Biochemist: The target is a bacterial DUF721 domain-containing protein: MKSKRKKTKGFDSLSDILPNVINTFRHSPDEKLLQVFEIWNQAVGESVSQNAQPSAFKGRLLLVEVNSSVWMHQLQFLKEDIIRKINETMEEEVVEDIKFKIGTP

The starting minibinder is: MSEEFRELMELFVENPRRFRREFIRILRKLGYSRWEARLYFKIFLRQALRFVKEHPDEEFSRRLLEAVKKYQ

Predicted structure:
């Protein structure tokens, strides 16, 4: 039948579609965020990664969510080292500053 | 395309909780960590909001915005 009216493919097609769409995010405004996320564990180490994660960019300001104020204060001392490590790994000045905020990933 | 992305948004609007659950499950099965899968979902929501801003007069945009507000 040639009904070309709206068809709902349903959730069965999600597994086929999702990888393609996720791949397009690498060519979007979120490209830099995803790249930073990929190197984050390398830049800050496993212990920090379990308690702090990149969540957004506002221009060249990287927003990082942290799960406690103790970690937030600790990471303030490491901020410039983290920025340097990210930019060196990216071979581009992607991050100008980091703002830490309490949040739940 | 935006055609596949449009299909994702339609499924999300149809059942937002099921969509998020399946989104995470599928990415986890593909080898993404829980944190990565959650980040991709947040990115999806931001891309959906971008669609709303670019199509402010469409009925679908209103439904999409309503669904997205559950996760802000």
């Amino acid at each position: 039948m040639k009904s070309k009216r709206k068809k709902t493919k349903g959730f069965d097609s999600l597994s086929d579609i999702l990888p393609n769409v996720i791949n397009t995010f690498r060519h979007s405004p979120d490209e830099k965020l995803l790249q930073v996320f990929e190197i984050w564990n390398q830049a800050v180490g496993e212990s920090v990664s379990q308690n702090a994660q990149p969540s957004a960019f506002k221009g060249r300001l990287l927003l990082v969510e942290v799960n406690s104020s103790v970690w937030m204060h600790q990471l303030q001392f490491l901020k410039e080292d983290i920025i340097r490590k990210i930019n060196e790994t990216m071979e581009e000045e992607v991050v100008e500053d980091i703002k830490f905020k309490i949040g739940t990933p | 395309m935006s055609e596949e992305f449009r299909e994702l948004m339609e499924l999300f609007v149809e059942n937002p909780r099921r969509f998020r659950r399946e989104f995470i499950r599928i990415l986890r099965k593909l080898g993404y960590s829980r944190w990565e899968a959650r980040l991709y979902f947040k990115i999806f929501l931001r891309q959906a909001l971008r669609f709303v801003k670019e199509h402010p007069d469409e009925e679908f945009s209103r439904r999409l915005l309503e669904a997205v507000k559950k996760y802000q």

Structural biologist: Every structure and binding outcome here is a computed prediction, not a measurement.

Biochemist: Is there any binding penalty from E22I+I43P?

Structural biologist: Yes, a large predicted penalty, with no reliable bound arrangement. In the starting design, our baseline, binder Glu22 only grazes target Phe11 and Leu14, while Ile43 rests against target Phe25, Asp30 and Leu34. Proline probably disrupts the binder's third helix, though the two mutations aren't tested separately.

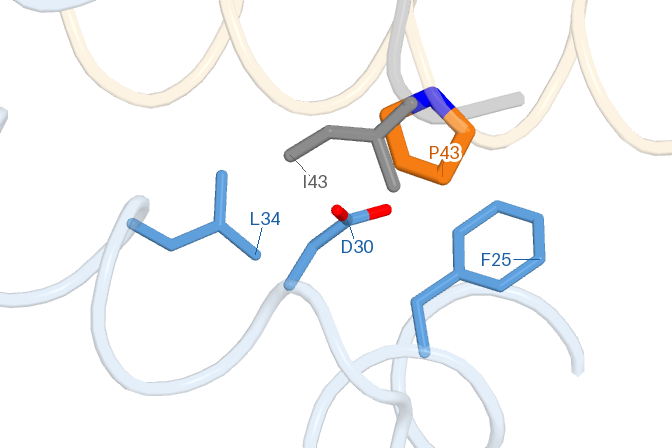
I43P near target Phe25, Asp30 and Leu34, with the old side chain gray, the new one orange and target residues blue. Each close-up shows one of several predicted models, with close polar atoms joined by dashes; the description keeps to bonds found in a majority of the models.

Biochemist: Should I prioritize F23Q+F44V when choosing which binders to make?

Structural biologist: There's no particular reason to; predicted binding is about the same, so the baseline stays. In the binder's second helix, Gln23 keeps the phenylalanine's contact with target Leu18 but loses Ile22. In the third, Val44 still reaches target Phe25. Neither ring seems essential here.

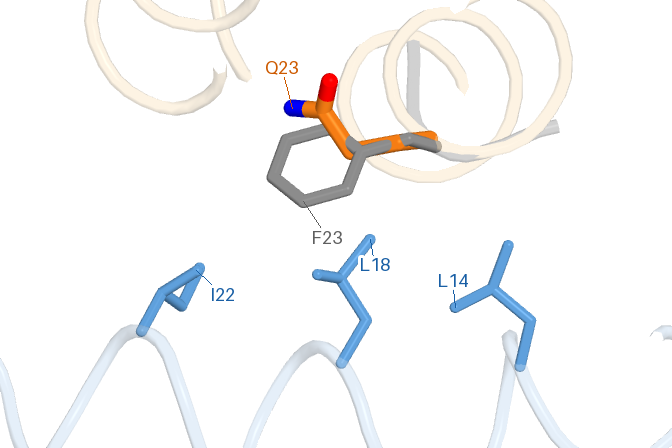
F23Q beside target Leu14, Leu18 and Ile22.

Biochemist: How would I26V change the binder's engagement with the target?

Structural biologist: Predicted engagement is essentially unchanged, and we keep Ile26. Valine is a carbon smaller, yet from the second helix it touches the same target residues, Leu14, Ser15 and Leu18. Either branched hydrophobic side chain appears to serve.

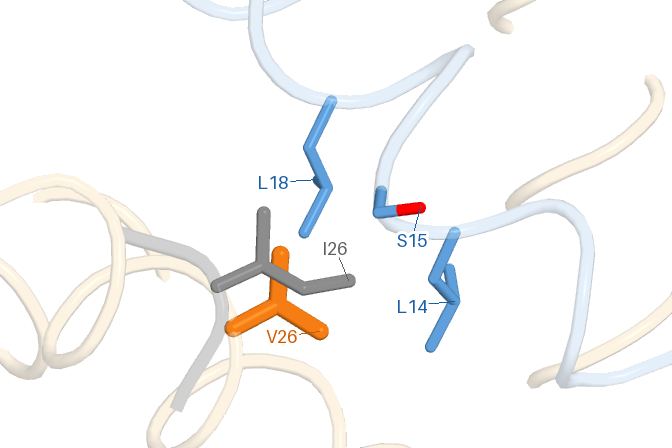
I26V beside target Leu14, Ser15 and Leu18.

Biochemist: Is the R38Y mutant predicted to bind more strongly?

Structural biologist: No, it appears comparable, so Arg38 stays. This third-helix arginine hydrogen-bonds to the backbone of target Pro105. Tyrosine instead hydrogen-bonds to target Glu65 and the Thr104 backbone, and lies against Thr104 and Pro105. One attachment to the target's tail seems to substitute for another.

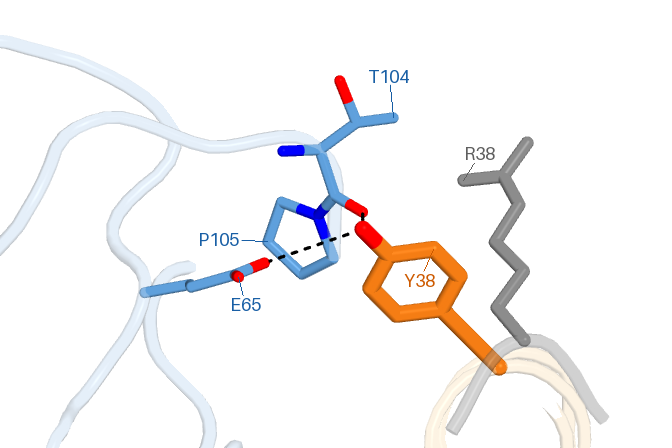
R38Y with target Glu65, Thr104 and Pro105.

Biochemist: Is L39R+R50P deleterious to binding?

Structural biologist: Yes, predicted binding falls, and we drop both. Binder Leu39 sits against target Leu33 and Phe37, whereas arginine keeps only Phe37 and brings charge to a greasy patch. Pro50 loses the arginine's contact with target Pro29 and may distort the third helix. Binder Arg38 also loses its hydrogen bond. Either mutation could be responsible.

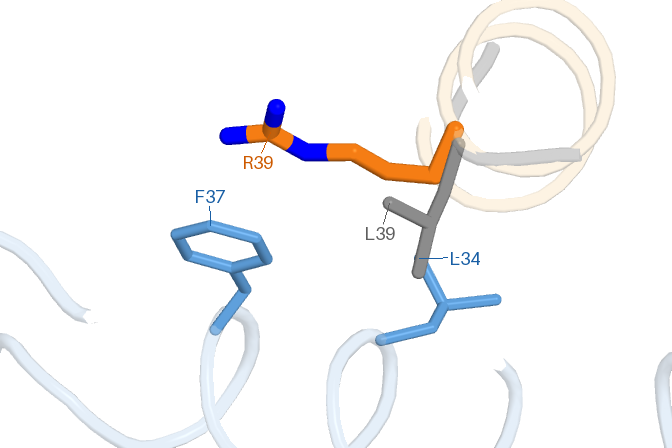
L39R near target Leu34 and Phe37, with the old binder laid onto the new pose.

Biochemist: What's the effect of L11Y on binding?

Structural biologist: Negative, and strongly so in the prediction, which finds no dependable pose. Leu11, in the binder's first helix, nestles against target Gly10 and Phe11. A larger ring with a polar hydroxyl may not fit there, so we keep leucine.

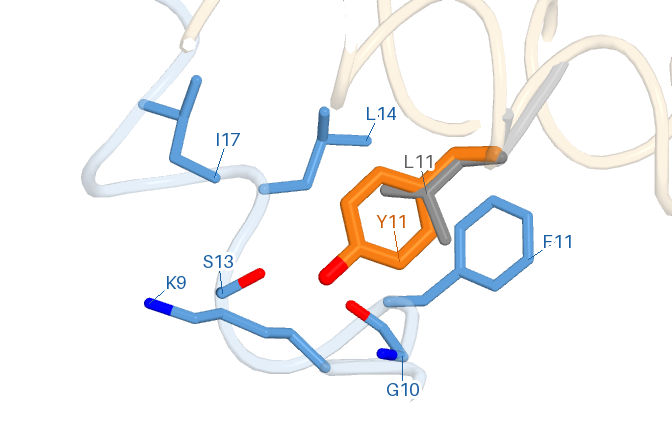
L11Y laid onto the earlier design's pose, near target Gly10, Phe11, Leu14 and Ile17.

Biochemist: Does E4N carry any binding penalty?

Structural biologist: None is predicted, and no bonus either, so the baseline stands. Glu4, early in the first helix, touches target Ile17 and hydrogen-bonds to Asn20. The shorter asparagine retains only Ile17, suggesting that the hydrogen bond contributes little.

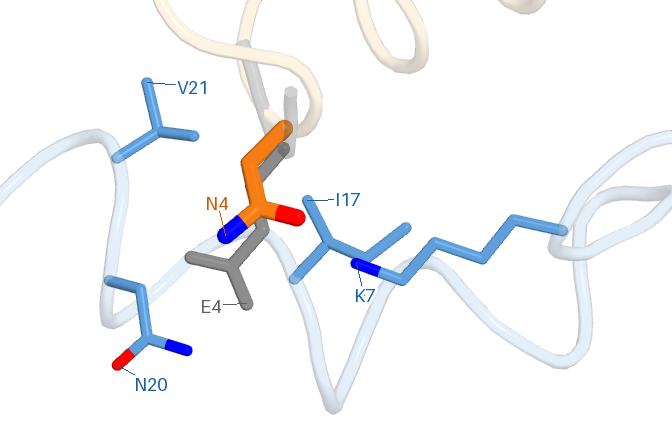
E4N near target Ile17, Asn20 and Val21.

Biochemist: Should L8Y+L11F be a priority?

Structural biologist: No, deprioritize it; predicted binding falls. Binder Tyr8 keeps the leucine's contacts with target Ile17, Leu18 and Val21 and adds Leu14. Binder Phe11 keeps target Gly10 but trades the target's Phe11 for Leu14, and binder Glu7 and Asn15 lose contacts. The added bulk may shift the first helix, although neither mutation is isolated. Both leucines stay.

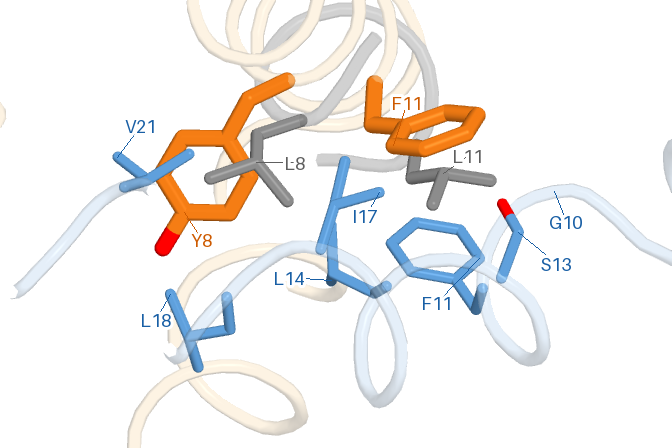
L8Y+L11F with target Gly10, Phe11, Leu14, Ile17, Leu18 and Val21.

Biochemist: What would L30Q+Q47A do to engagement?

Structural biologist: They leave predicted engagement about the same, and we adopt neither. Binder Leu30 leans on target Pro19, which glutamine only brushes. Ala47 hardly reaches target Phe25 and gives up the glutamine's hydrogen bonds to Ser28 and Asp30. Those interactions appear dispensable in this baseline.

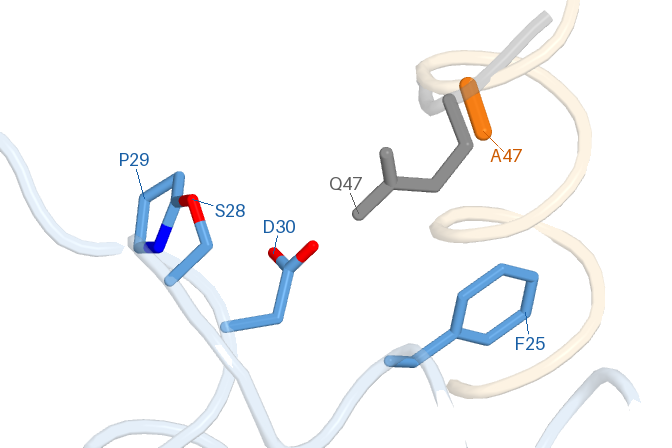
Q47A near target Phe25, Ser28, Pro29 and Asp30.

Biochemist: Is E7S+E36L predicted to bind more strongly?

Structural biologist: Yes, it appears to, and it becomes the baseline. Binder Glu7 touches target Lys9 and Ile17 and hydrogen-bonds to Ser13, while serine merely skims Ile17. In the third helix, Leu36 meets target Phe37 just as glutamate does. These contacts don't explain the gain, and neither mutation can take sole credit.

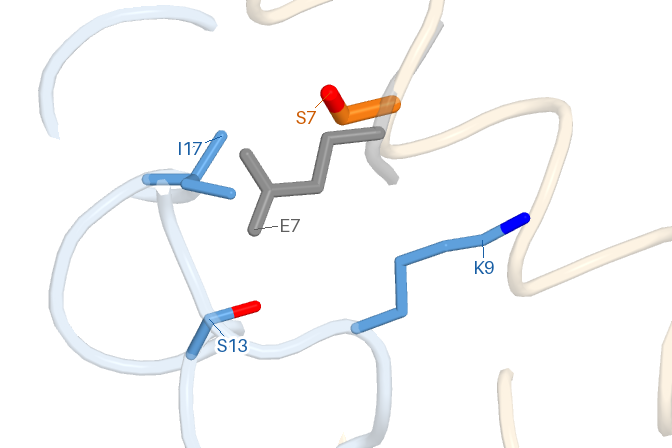
E7S near target Lys9, Ser13 and Ile17.

Biochemist: Is L36E+Q47R deleterious?

Structural biologist: No, it is predicted to be advantageous, and we carry both forward. Binder Arg47 keeps the contact with target Phe25 and replaces the glutamine's hydrogen bonds with a salt bridge to Asp30, which binder Arg46 relinquishes. Binder Tyr40 gains a hydrogen bond to target Arg26. The restored Glu36 still touches target Phe37, though near the like-charged Glu38. The new charge pairing may help, but its share is uncertain.

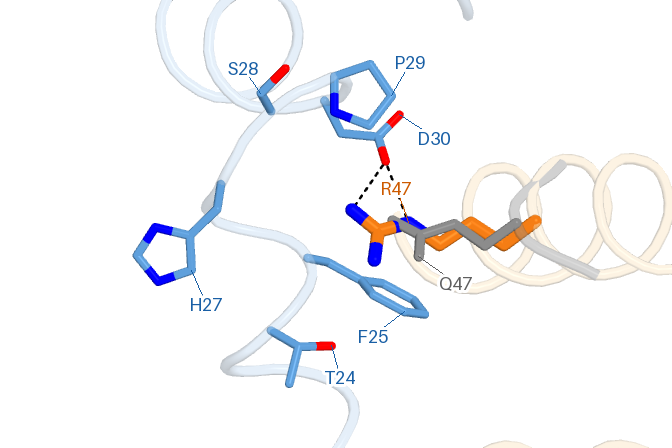
Q47R with target Phe25, Ser28, Pro29 and Asp30.

Biochemist: What does F44R do to binding?

Structural biologist: Negative, with a large predicted loss and no trustworthy pose, so Phe44 stays. It lies against the ring of target Phe25. Since valine is tolerated in the earlier double mutant, the position probably needs a nonpolar side chain more than an aromatic one.

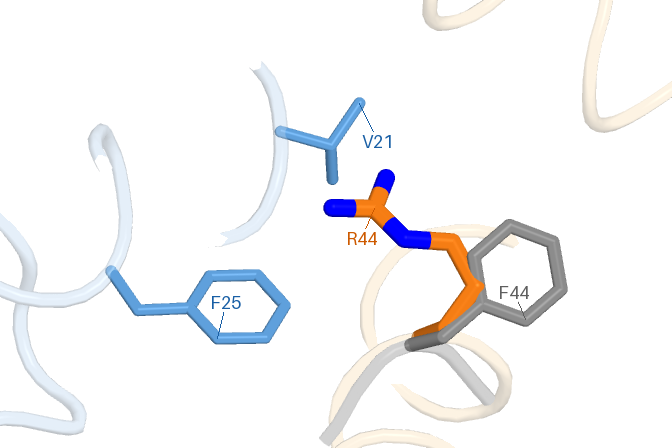
F44R near target Val21 and Phe25.

Biochemist: Any binding penalty from Y32F+W35F?

Structural biologist: None; it's a predicted bonus, and this is the new baseline. In a binder loop, Tyr32 hydrogen-bonds to target Arg26, whereas phenylalanine, lacking the hydroxyl, settles against Ile22. Phe35 keeps the tryptophan's contacts with target Phe37, Gln50, Gln53 and Pro105. Binder Phe19 now reaches target Leu14, and Lys42 hydrogen-bonds to the target's Thr104 backbone. A closer fit is plausible, but the credit belongs to the pair.

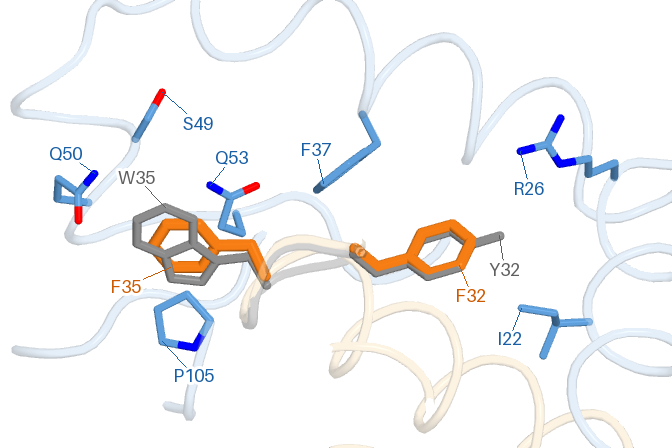
Y32F+W35F with target Ile22, Arg26, Phe37, Gln50, Gln53 and Pro105.

Biochemist: Would you prioritize R38Q?

Structural biologist: No; predicted binding falls sharply, and we keep arginine. Gln38 loses the hydrogen bond to the target's Pro105 backbone and finds no lasting partner. Binder Lys42 lets go of target Thr104, and Phe35 of Gln50. Given that tyrosine is tolerated in the starting design, reaching the target's tail seems to matter more than positive charge.

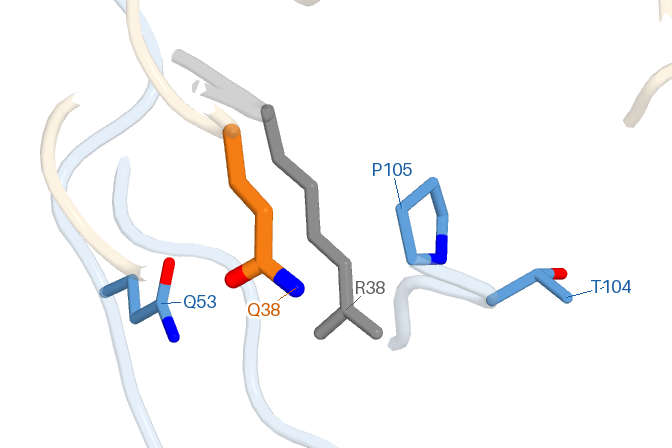
R38Q near target Gln53, Thr104 and Pro105.

Biochemist: How would L8S change engagement?

Structural biologist: It strengthens predicted engagement and joins the baseline. Binder Leu8 presses against target Ile17 and Val21, while serine only grazes them, along with Leu14 and Leu18. Binder Glu4 loses its hydrogen bond to target Asn20, and Leu30 its contact with Pro19. The contacts don't account for the gain. Less bulk might let the first helix settle, consistent with the poorer mutant containing Tyr8.

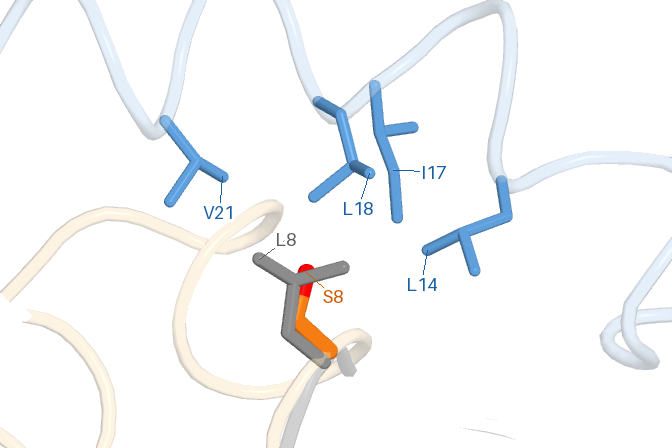
L8S near target Leu14, Ile17, Leu18 and Val21.

Biochemist: Is R34E+Y40I predicted to bind more strongly?

Structural biologist: No, it appears to bind far more weakly, so neither is kept. Reversing the charge at binder position 34 removes a hydrogen bond to target Gln50. Ile40 still touches target Ile22 and Phe25, but loses the tyrosine's contact with Leu34 and hydrogen bond to Arg26. Binder Lys42 also releases target Thr104. Either third-helix mutation could drive the loss.

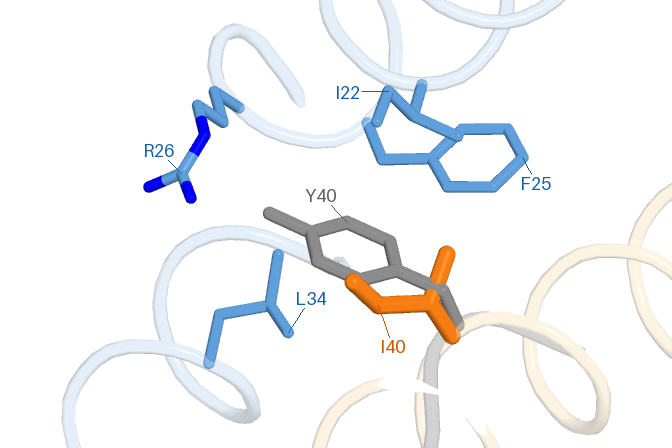
Y40I with target Ile22, Phe25, Arg26 and Leu34.

Biochemist: Is E4D+E36L deleterious?

Structural biologist: Yes, severely so in the prediction, and we keep both glutamates. Binder Asp4 retains target Ile17 and gains a hydrogen bond to Asn20, while Leu36 retains target Phe37, so the local contacts don't explain it. Elsewhere, binder Leu27, Phe35 and Lys42 lose target Leu18, Gln50 and Thr104, respectively. Leu36 also appears in an earlier improved mutant, so I can't blame it alone.

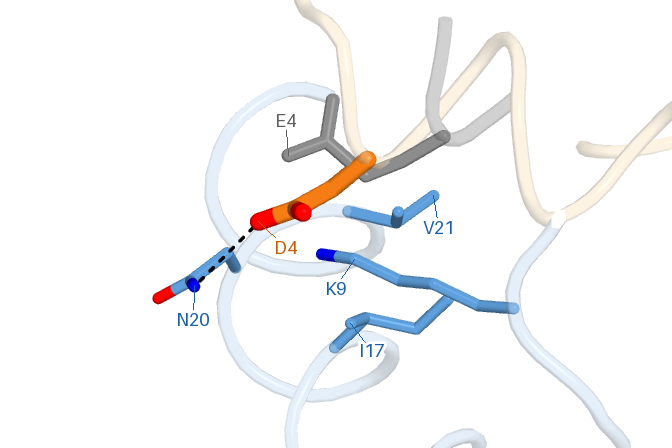
E4D near target Ile17, Asn20 and Val21.

Biochemist: Which design comes out best overall?

Structural biologist: The one carrying E7S+L8S+Y32F+W35F+Q47R, with a confidently modelled interface and far better predicted binding than the start: MSEEFRSSMELFVENPRRFRREFIRILRKLGFSRFEARLYFKIFLRRALRFVKEHPDEEFSRRLLEAVKKYQ

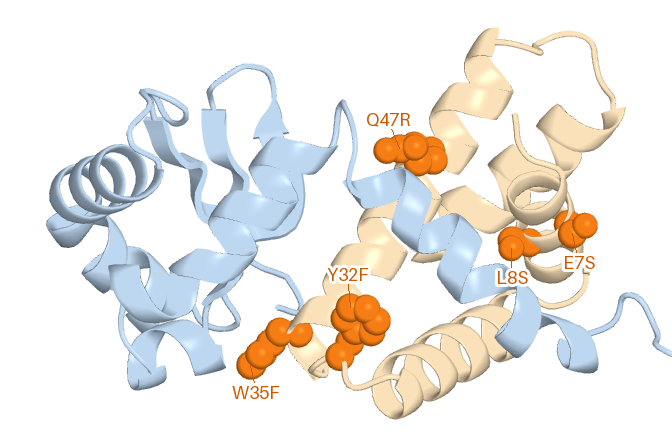
The final complex, with the target pale blue, the binder pale orange and side chains that differ from the start as orange spheres.

Biochemist: So what does this target want from a binder?

Structural biologist: The predictions favor a broad hydrophobic face. Binder Leu11 and Phe19 cover target Phe11, while Phe23, Ile26, Leu27 and Phe32 line the target helix from Leu14 to Ile22. Binder Phe35, Leu39, Tyr40, Ile43 and Phe44 cover the surface around target Phe25, Leu33, Leu34 and Phe37. Position 11 seems to need leucine's size, whereas 26 and 44 tolerate valine.

Around that face, they favor long polar side chains: binder Arg38 and Lys42 reaching the target's tail, Lys42 also pairing with target Glu65, and Arg47 with Asp30. A small serine is favored at binder position 8 and, less certainly, at 7.

They disfavor aromatic bulk at binder position 11, arginine at 44 and glutamine at 38. On the weaker evidence of paired mutations, also avoid proline in the third helix, charge at 39, and replacing Arg34 and Tyr40 together.